Fitting a Helical Minibinder to a GAF Domain

The chemical problem at this site is to cover greasy side chains while accommodating the charged groups scattered among them. The target, a GAF domain-containing protein from Burkholderiales, presents methionines, leucines, prolines and a valine alongside acidic residues, an arginine and exposed backbone. Burying nonpolar surface generally favors association, whereas burying a polar group without a partner is costly.

The target sequence is MQSNLRDLQAHLDRGGLLGGLAFLNARVAHRFTAVYWMHDMAMNVQALYDKQQESTANPFAVVPLRNSFCEMAMAQGHFVATDSPQDARLDGNPYQSVLGSYVGLPLVTTPGELYGTLCHYDLVARPIEDEEFAFLQSAARLLPRYLKTA

The starting binder, a minibinder of 92 residues, is SAIANSKISEEVVTLLAMLLYKFIYALLALGDGVDVDEHVERFIRRESDSIDRLTDEEKRVFFLLADEIRELLKTETADDVRRQVRRAYEAQ

Predicted complex (target, then binder):
Amino acid sequence: MQSNLRDLQAHLDRGGLLGGLAFLNARVAHRFTAVYWMHDMAMNVQALYDKQQESTANPFAVVPLRNSFCEMAMAQGHFVATDSPQDARLDGNPYQSVLGSYVGLPLVTTPGELYGTLCHYDLVARPIEDEEFAFLQSAARLLPRYLKTA
Amino acid sequence: SAIANSKISEEVVTLLAMLLYKFIYALLALGDGVDVDEHVERFIRRESDSIDRLTDEEKRVFFLLADEIRELLKTETADDVRRQVRRAYEAQ
């Protein structure tokens, strides 16, 4: 845990937010790792790492807050959907058939200002191990130091 | 709760949800020994632009819900409070 967090910090120091997201993404099977900013009633991508490194338009660059998986992460303190199409908690959600998996955590800047979310997601089902989720929680406490102010 | 008792547009419901999530996280981030009223005053100043987008009636709804959250945090866990806020918000 401590050495992994020091490694994350080194990647953040060298490559900024995207460098840290690349490090986090390398640890999981999920295609995407991203930071979203909650602003103007929407979730706005601030940084995105794509494991496949494709330069196509991101259909999730701006997502309305209501019913987003990010909203669920902030409302519940976290949200993990290993197989979104099969997750009964998401029945009726317009994104249930669009995302295959999601792991999300709130990002809180000092002094207690809710910024948005840190997330892994994919178009296919992907699990996350408890130990990796615990590390992501530690990462979510570190990342706010590297977020741009408005 | 006050949200469940009023007919509120989808945009206003979303704005209230955003403010309430921010309020909960602001209260949970500070430790013991901090004056809750001072805390609430600081939050209001920080979020004044968003609060000012509300009508007078919508502001009353927000402040009633904020008061309920303060009271719940005296006796409930953070997880319970977040769930209650989500339920109230989704009852729309």
């Amino acid at each position: 845990m401590q050495s992994n967090l020091r490694d994350l910090q080194a990647h953040l120091d060298r490559g900024g937010l995207l460098g840290g997201l690349a490090f986090l993404n390398a640890r999981v099977a999920h295609r995407f790792t991203a930071v979203y900013w909650m602003h103007d009633m929407a979730m706005n991508v601030q940084a995105l790492y794509d494991k496949q490194q494709e330069s196509t338009a991101n259909p999730f660059a701006v997502v309305p807050l209501r019913n987003s998986f990010c909203e669920m992460a902030m409302a519940q303190g976290h949200f993990v959907a290993t197989d979104s199409p099969q997750d009964a908690r998401l029945d009726g959600n317009p994104y249930q058939s669009v995302l295959g998996s999601y792991v999300g955590l709130p990002l809180v800047t000092t002094p207690g200002e809710l910024y948005g979310t840190l997330c892994h997601y994919d178009l296919v089902a992907r699990p996350i191990e408890d130990e990796e989720f615990a590390f992501l929680q530690s990462a979510a406490r570190l990342l706010p130091r590297y977020l741009k102010t408005a | 709760s006050a949200i469940a008792n009023s007919k509120i547009s989808e945009e206003v419901v979303t704005l209230l949800a955003m403010l309430l999530y921010k309020f909960i996280y602001a209260l949970l981030a500070l430790g013991d020994g901090v004056d809750v009223d001072e805390h609430v005053e600081r939050f209001i100043r920080r979020e004044s632009d968003s609060i000012d987008r509300l009508t007078d009636e919508e502001k009353r709804v927000f402040f009633l819900l904020a008061d309920e959250i303060r009271e719940l945090l005296k006796t409930e866990t953070a997880d319970d409070v977040r769930r209650q806020v989500r339920r109230a918000y989704e009852a729309q």

All structures here are predicted, and every change in binding is computed from them rather than measured.

The binder's first helix supplies much of the starting interface. Its Glu10 pairs with target Arg66, while Glu11, Thr14 and Leu15 gather around target Met41. Farther along, binder Met18 and Lys22 lie against target Met38, and binder Tyr21 and Tyr25 reach the target helix bearing Glu71 and Met74. The second and fourth helices add flanking contacts. Each mutant is made from, and compared with, the running best, initially this design.

Following V13L+L15I+R86E, the binder is predicted to hold the target less tightly. In the first helix, position 13 still only grazes target Arg66, and Ile15 lies against target Met41 as leucine did. In the fourth, Arg86 rested on target Met72 and Ala75, whereas Glu86 rests on Ala75 and Gln76 and hydrogen bonds to the Gln76 backbone. Binder Thr14 and Tyr89 make new contacts with Arg66, but Met18 loses target Leu65. The lost nonpolar packing may outweigh the gains, although no single mutation can be blamed. The starting design stays.

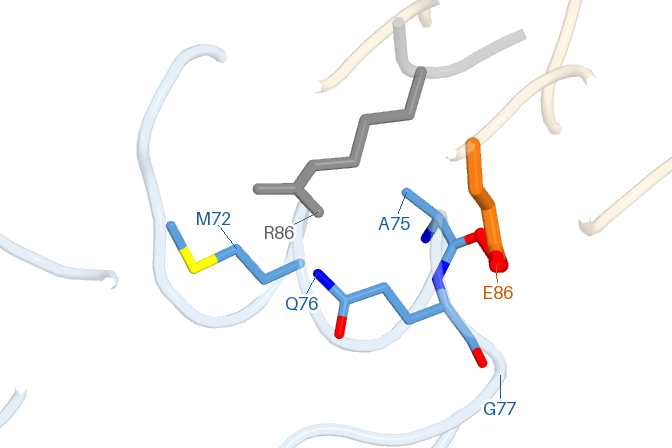
R86E is shown near target Met72, Ala75 and Gln76, with the old side chain gray, the new one orange and target residues blue. These views use one predicted model apiece and draw its polar contacts as dashes; some don't hold up in repeat predictions, and the text doesn't count them.

Relative to the running best, E11L+T14I+R82Y is likely to be highly beneficial for binding. Leu11 replaces a carboxylate with hydrocarbon beside target Met41, a natural match for methionine. Ile14 keeps the threonine's contacts with target Met41 and Leu65 and adds Arg66, while Tyr82 gives up the arginine's packing on target Ala75 and merely brushes Glu71. Binder Met18 now also reaches target His39 and Met41, and Lys22 forms a salt bridge with target Glu113 as Arg46 loses its packing there. Better burial of Met41 is a plausible explanation. All three mutations pass into the new running best.

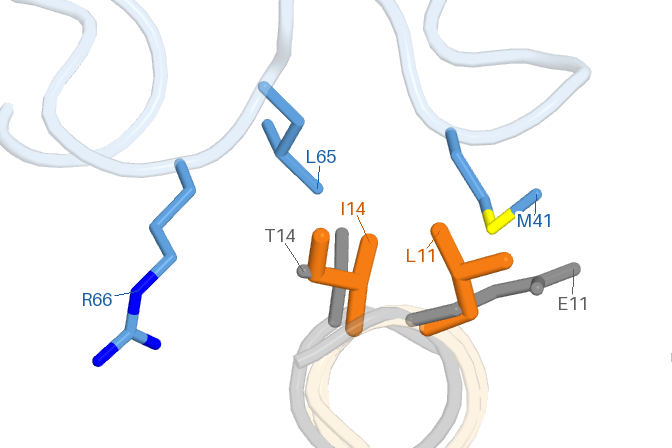
T14I and E11L are shown with target Met41, Leu65 and Arg66.

M18V+Y25M+A26N appears to be a large loss for predicted binding. The mutant has no reliable placement on the target, so only the old contacts can guide us. Binder Met18 spanned target Met38, His39, Met41 and Leu65, a reach that valine lacks. Tyr25 lay against target Met74, Pro106, Val108 and Leu114 and hydrogen bonded to the Met74 backbone, while Ala26 made a backbone hydrogen bond to target Gly112. Any of these first-helix changes could be responsible, and none is kept.

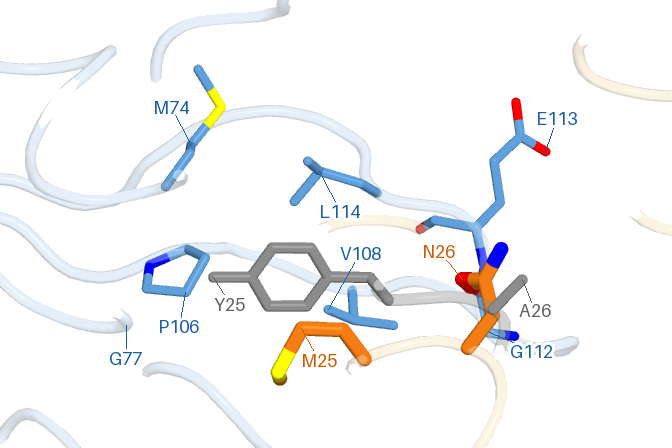
Y25M and A26N are shown with target residues including Met74, Pro106, Val108, Gly112 and Leu114.

For E47D+R53W+Y82S, the computed binding outlook is strongly negative, again without a dependable model of the complex. In the second helix, Glu47 hydrogen bonded to target His39 and the backbone of Asp40, while Arg53 paired with the Asp40 carboxylate. Aspartate shortens the first side chain and tryptophan removes the charge of the other. Since Tyr82 made so little contact, these two are the likelier causes, and the running best stands.

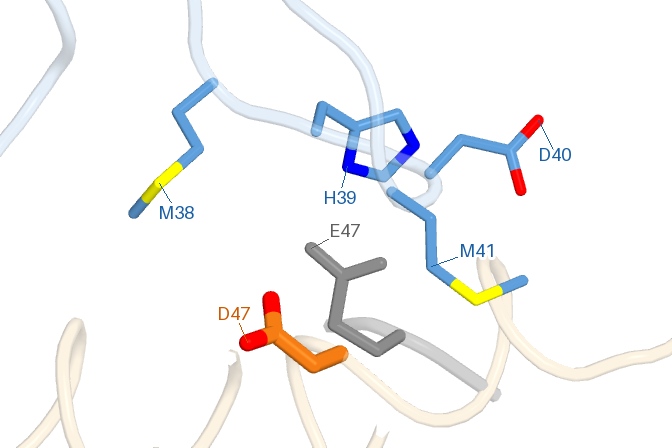
E47D is shown near target Met38, His39, Asp40 and Met41, with the mutant laid onto the earlier design's pose.

Evaluated alone, Y25L severely hurts predicted binding and leaves the binder's position uncertain. Leucine is hydrophobic, but it has neither the long, flat ring that met target Pro106, Val108 and Leu114 nor a hydroxyl for the Met74 backbone. This patch seems to require more than greasiness, so Tyr25 stays.

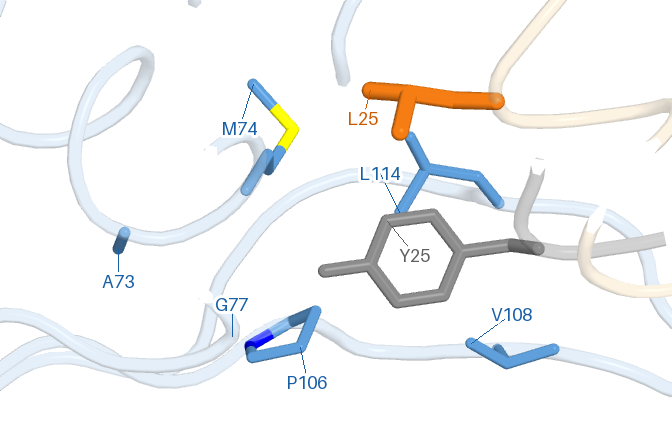
Y25L is shown near target Met74, Pro106, Val108 and Leu114, with the mutant laid onto the earlier design's pose.

Following E47Y, the modelled complex shows greatly impaired binding. The glutamate's hydrogen bonds to target His39 and the Asp40 backbone disappear, and the tyrosine only skims Met38, His39 and Asp40. Binder Met18 also loses His39. The larger residue apparently cannot put its polar group where the carboxylate sat, and it is discarded.

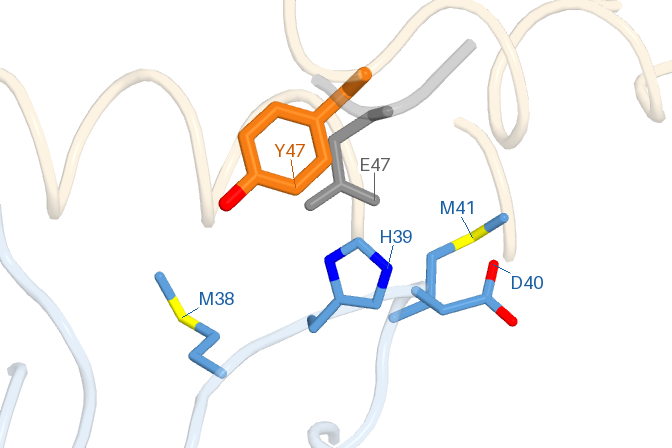
E47Y is shown with target Met38, His39, Asp40 and Met41.

With E10K+L15F+K22R, the binder is expected to bind much less tightly, and no trustworthy arrangement emerges. Lys10 reverses the charge that paired with target Arg66, and Phe15 adds bulk where leucine met target Met41. Arg22 keeps its charge but reshapes a side chain that lay on target Met38, paired with Glu113 and hydrogen bonded to the Leu114 backbone. Charge reversal is an obvious suspect, but this mutant cannot separate the three. All are dropped.

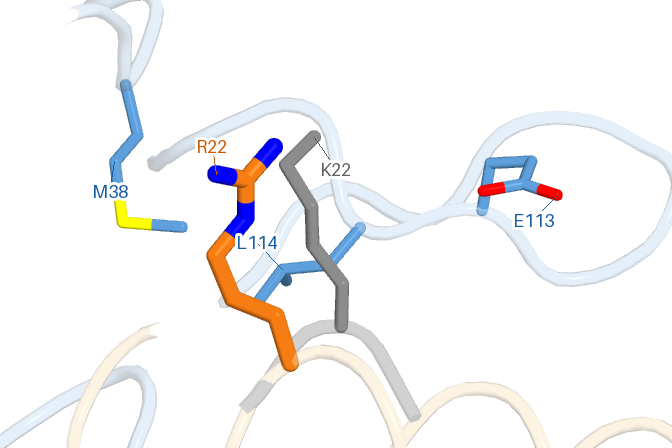
K22R is shown with target Met38, Glu113 and Leu114.

S50I is likely to be very detrimental to binding compared with the running best. Ser50, in the second helix, hydrogen bonded to target Asp40, whereas isoleucine presses against Asp40 and Met41 with no polar group to offer. Binder Met18 loses target His39 and Leu65, and binder Leu30 loses target Pro111. The branched side chain probably both covers a carboxylate and disturbs the wider fit, so serine remains.

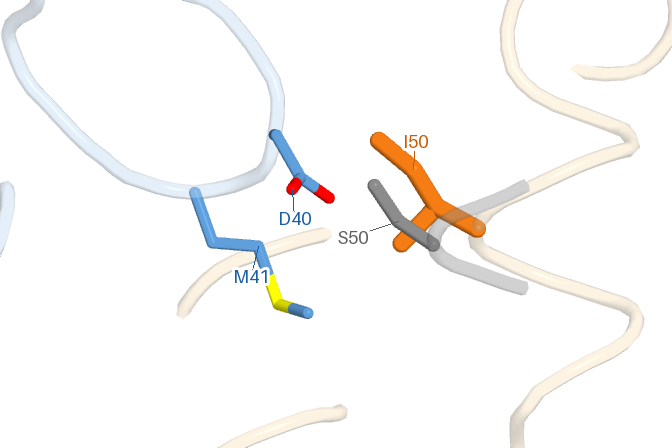
S50I is shown with target Asp40 and Met41.

I14Q+Y25R+R53I reads as a major loss for computed binding, with no well-defined complex. Gln14 brings an amide to target Met41 and Leu65, Arg25 brings a charge to the tyrosine's nonpolar patch, and Ile53 cannot form the salt bridge with target Asp40. Each looks like a chemical mismatch, though their separate costs are unknown. The running best is unchanged.

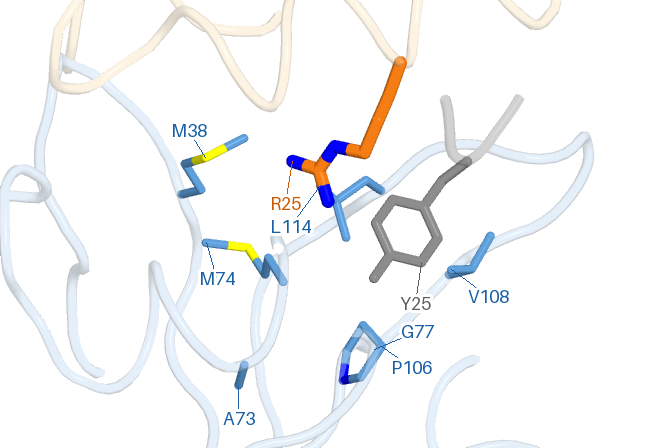
Y25R is shown near target Met74, Pro106, Val108 and Leu114, with the mutant laid onto the earlier design's pose.

The predicted outlook for E10N+Y25F+Y89A is strongly negative, and the binder again cannot be placed with assurance. Asn10 removes the charge facing target Arg66, and Ala89 removes a ring that scarcely reached that residue. Phe25 keeps its ring but lacks the hydroxyl for the target Met74 backbone. The mutant is set aside, but because position 10 also changes, it does not show that the hydroxyl is essential.

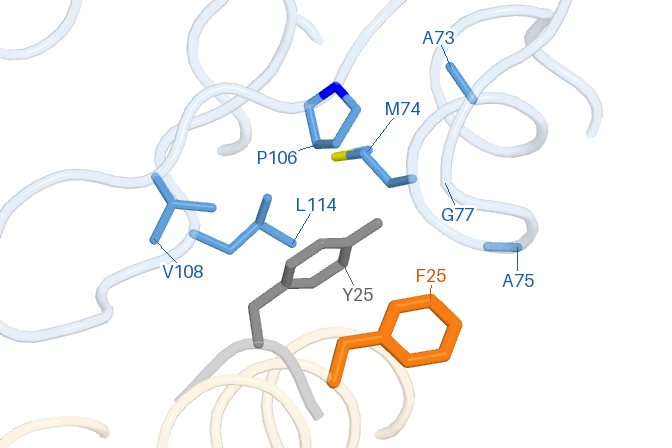
Y25F is shown near target Met74, Pro106, Val108 and Leu114, with the mutant laid onto the earlier design's pose.

R53Y, evaluated by itself, greatly hurts modelled binding. The salt bridge to target Asp40 is lost, the tyrosine finds no lasting contact, and the binder shifts on the target. This suggests that the charge pair helps hold the second helix in place, and Arg53 is retained.

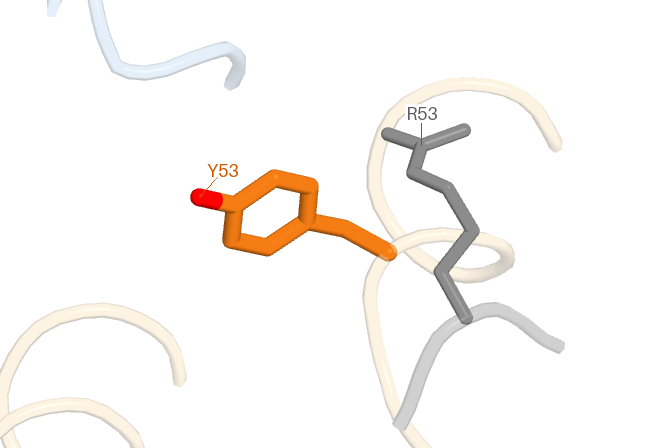
R53Y is shown with the old binder laid onto the new pose, and no target residue is close enough to be drawn.

Following V13L, the complex shows improved binding in the prediction. Val13 had no consistent contact with the target, and leucine just reaches target Arg66. So faint a contact hardly explains the gain, though leucine's greater preference for helices may contribute. This mutant becomes the running best, and it suggests that the loss with V13L+L15I+R86E came from the other two mutations.

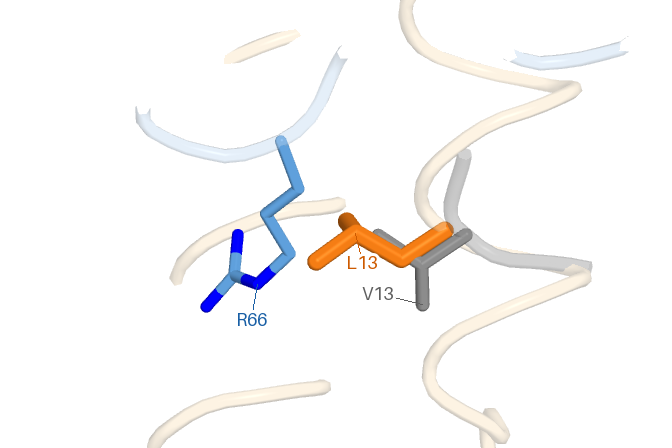
V13L is shown with target Arg66.

With E47D alone, the binder is predicted to bind less tightly. Glu47 hydrogen bonded to target His39 and the Asp40 backbone despite lying near the negative charge of Asp40. Aspartate, one methylene shorter, only grazes His39. Binder Met18 also loses His39, and Lys22 loses its bonds to target Glu113 and the Leu114 backbone. Taken with E47Y, this suggests that a precisely placed carboxylate matters here, and Glu47 stays.

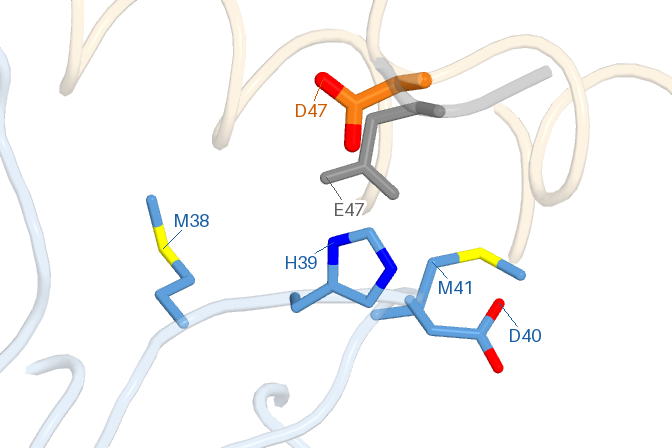
E47D is shown with target Met38, His39, Asp40 and Met41.

Relative to the running best, L11V+L30Y+Y89Q is likely detrimental to binding. Val11 still meets target Met41, but with a smaller side chain. At position 30 in the first helix, tyrosine keeps the leucine's contact with target Pro111 and adds a hydrogen bond to its backbone, but loses Gly112. Gln89 settles against target Arg66 and binder Arg86 pairs with target Glu71, while Lys22 loses its packing on target Leu114. The new polar bonds may not repay the lost packing, and the mutant is not kept.

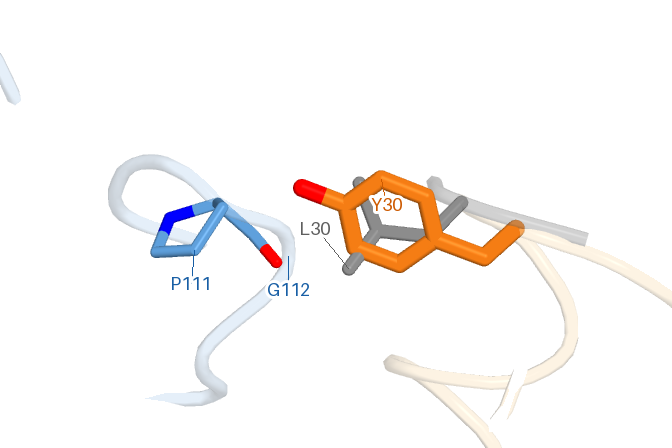
L30Y is shown with target Pro111 and Gly112.

I14T+A26I+L27M comes out as a predicted gain for binding. Ile26 preserves the alanine's backbone hydrogen bond to target Gly112 and adds packing against Pro111 and Gly112. The restored Thr14 keeps target Met41 and Leu65 but gives up Arg66, and position 27 makes no persistent contact before or after. Binder Ser50 gains target Met41, while Lys22 loses its salt bridge to target Glu113. Coverage of the Pro111 loop is an attractive explanation, though it is not tested alone. All three mutations enter the running best.

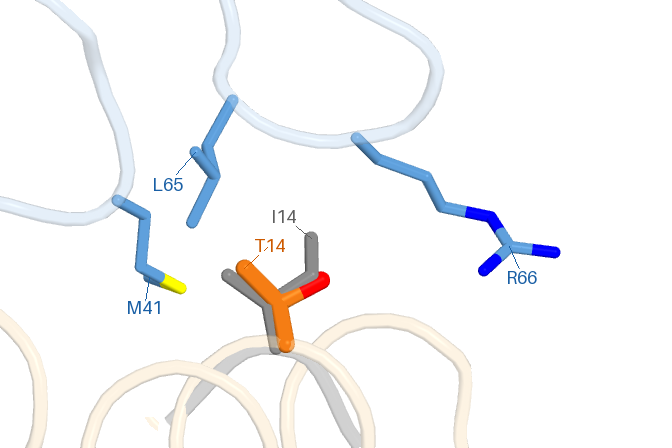
I14T is shown with target Met41, Leu65 and Arg66.

For E10K, the computed outlook is strongly negative, and the mutant has no reliable bound position. Glu10 both lay against target Arg66 and formed a salt bridge with it, so lysine presumably turns attraction into repulsion. This change alone could account for the result with E10K+L15F+K22R. Glutamate is kept.

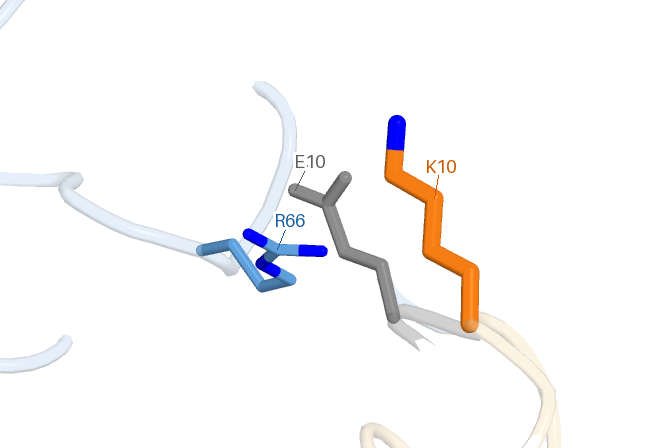
E10K is shown with target Arg66.

The best design overall carries E11L+V13L+A26I+L27M+R82Y, with position 14 back at threonine. It is predicted to bind far better than the starting design, through a confidently modelled interface.

Its sequence is SAIANSKISELVLTLLAMLLYKFIYIMLALGDGVDVDEHVERFIRRESDSIDRLTDEEKRVFFLLADEIRELLKTETADDVYRQVRRAYEAQ

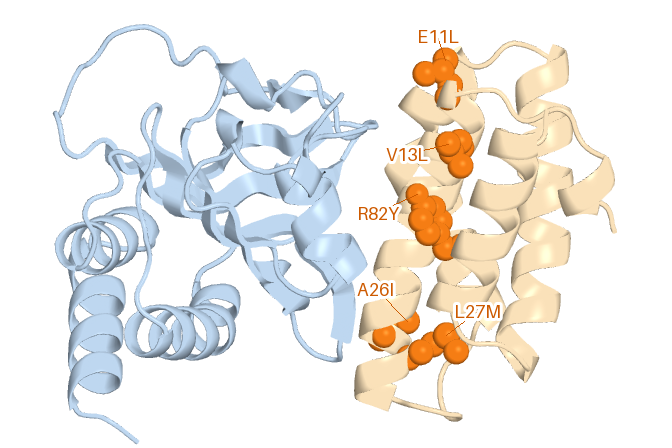
The whole final complex is shown with the target pale blue, the binder pale orange and side chains that differ from the start as orange spheres.

For this target, the predictions favor a largely nonpolar first helix flanked by well-placed polar groups. Binder Leu11, Thr14, Leu15 and Met18 surround target Met41, Tyr25 covers the patch between target Met74 and Leu114, and Ile26 and Leu30 cover the Pro111 loop. Leucine is also preferred to valine at peripheral position 13. Binder Tyr21 bonds to target Glu71, Lys22 to the Leu114 backbone, and Arg42 and Arg46 pair with Glu113, though none of these is tested alone.

The clearest predicted preferences, from single mutations, are for glutamate at binder position 10 facing target Arg66, tyrosine at 25, and Glu47, Ser50 and Arg53 around target His39 and Asp40. The changes to avoid are a positive charge at 10, a smaller aliphatic residue at 25, a shorter or aromatic residue at 47, hydrophobic bulk at 50 and loss of the positive charge at 53.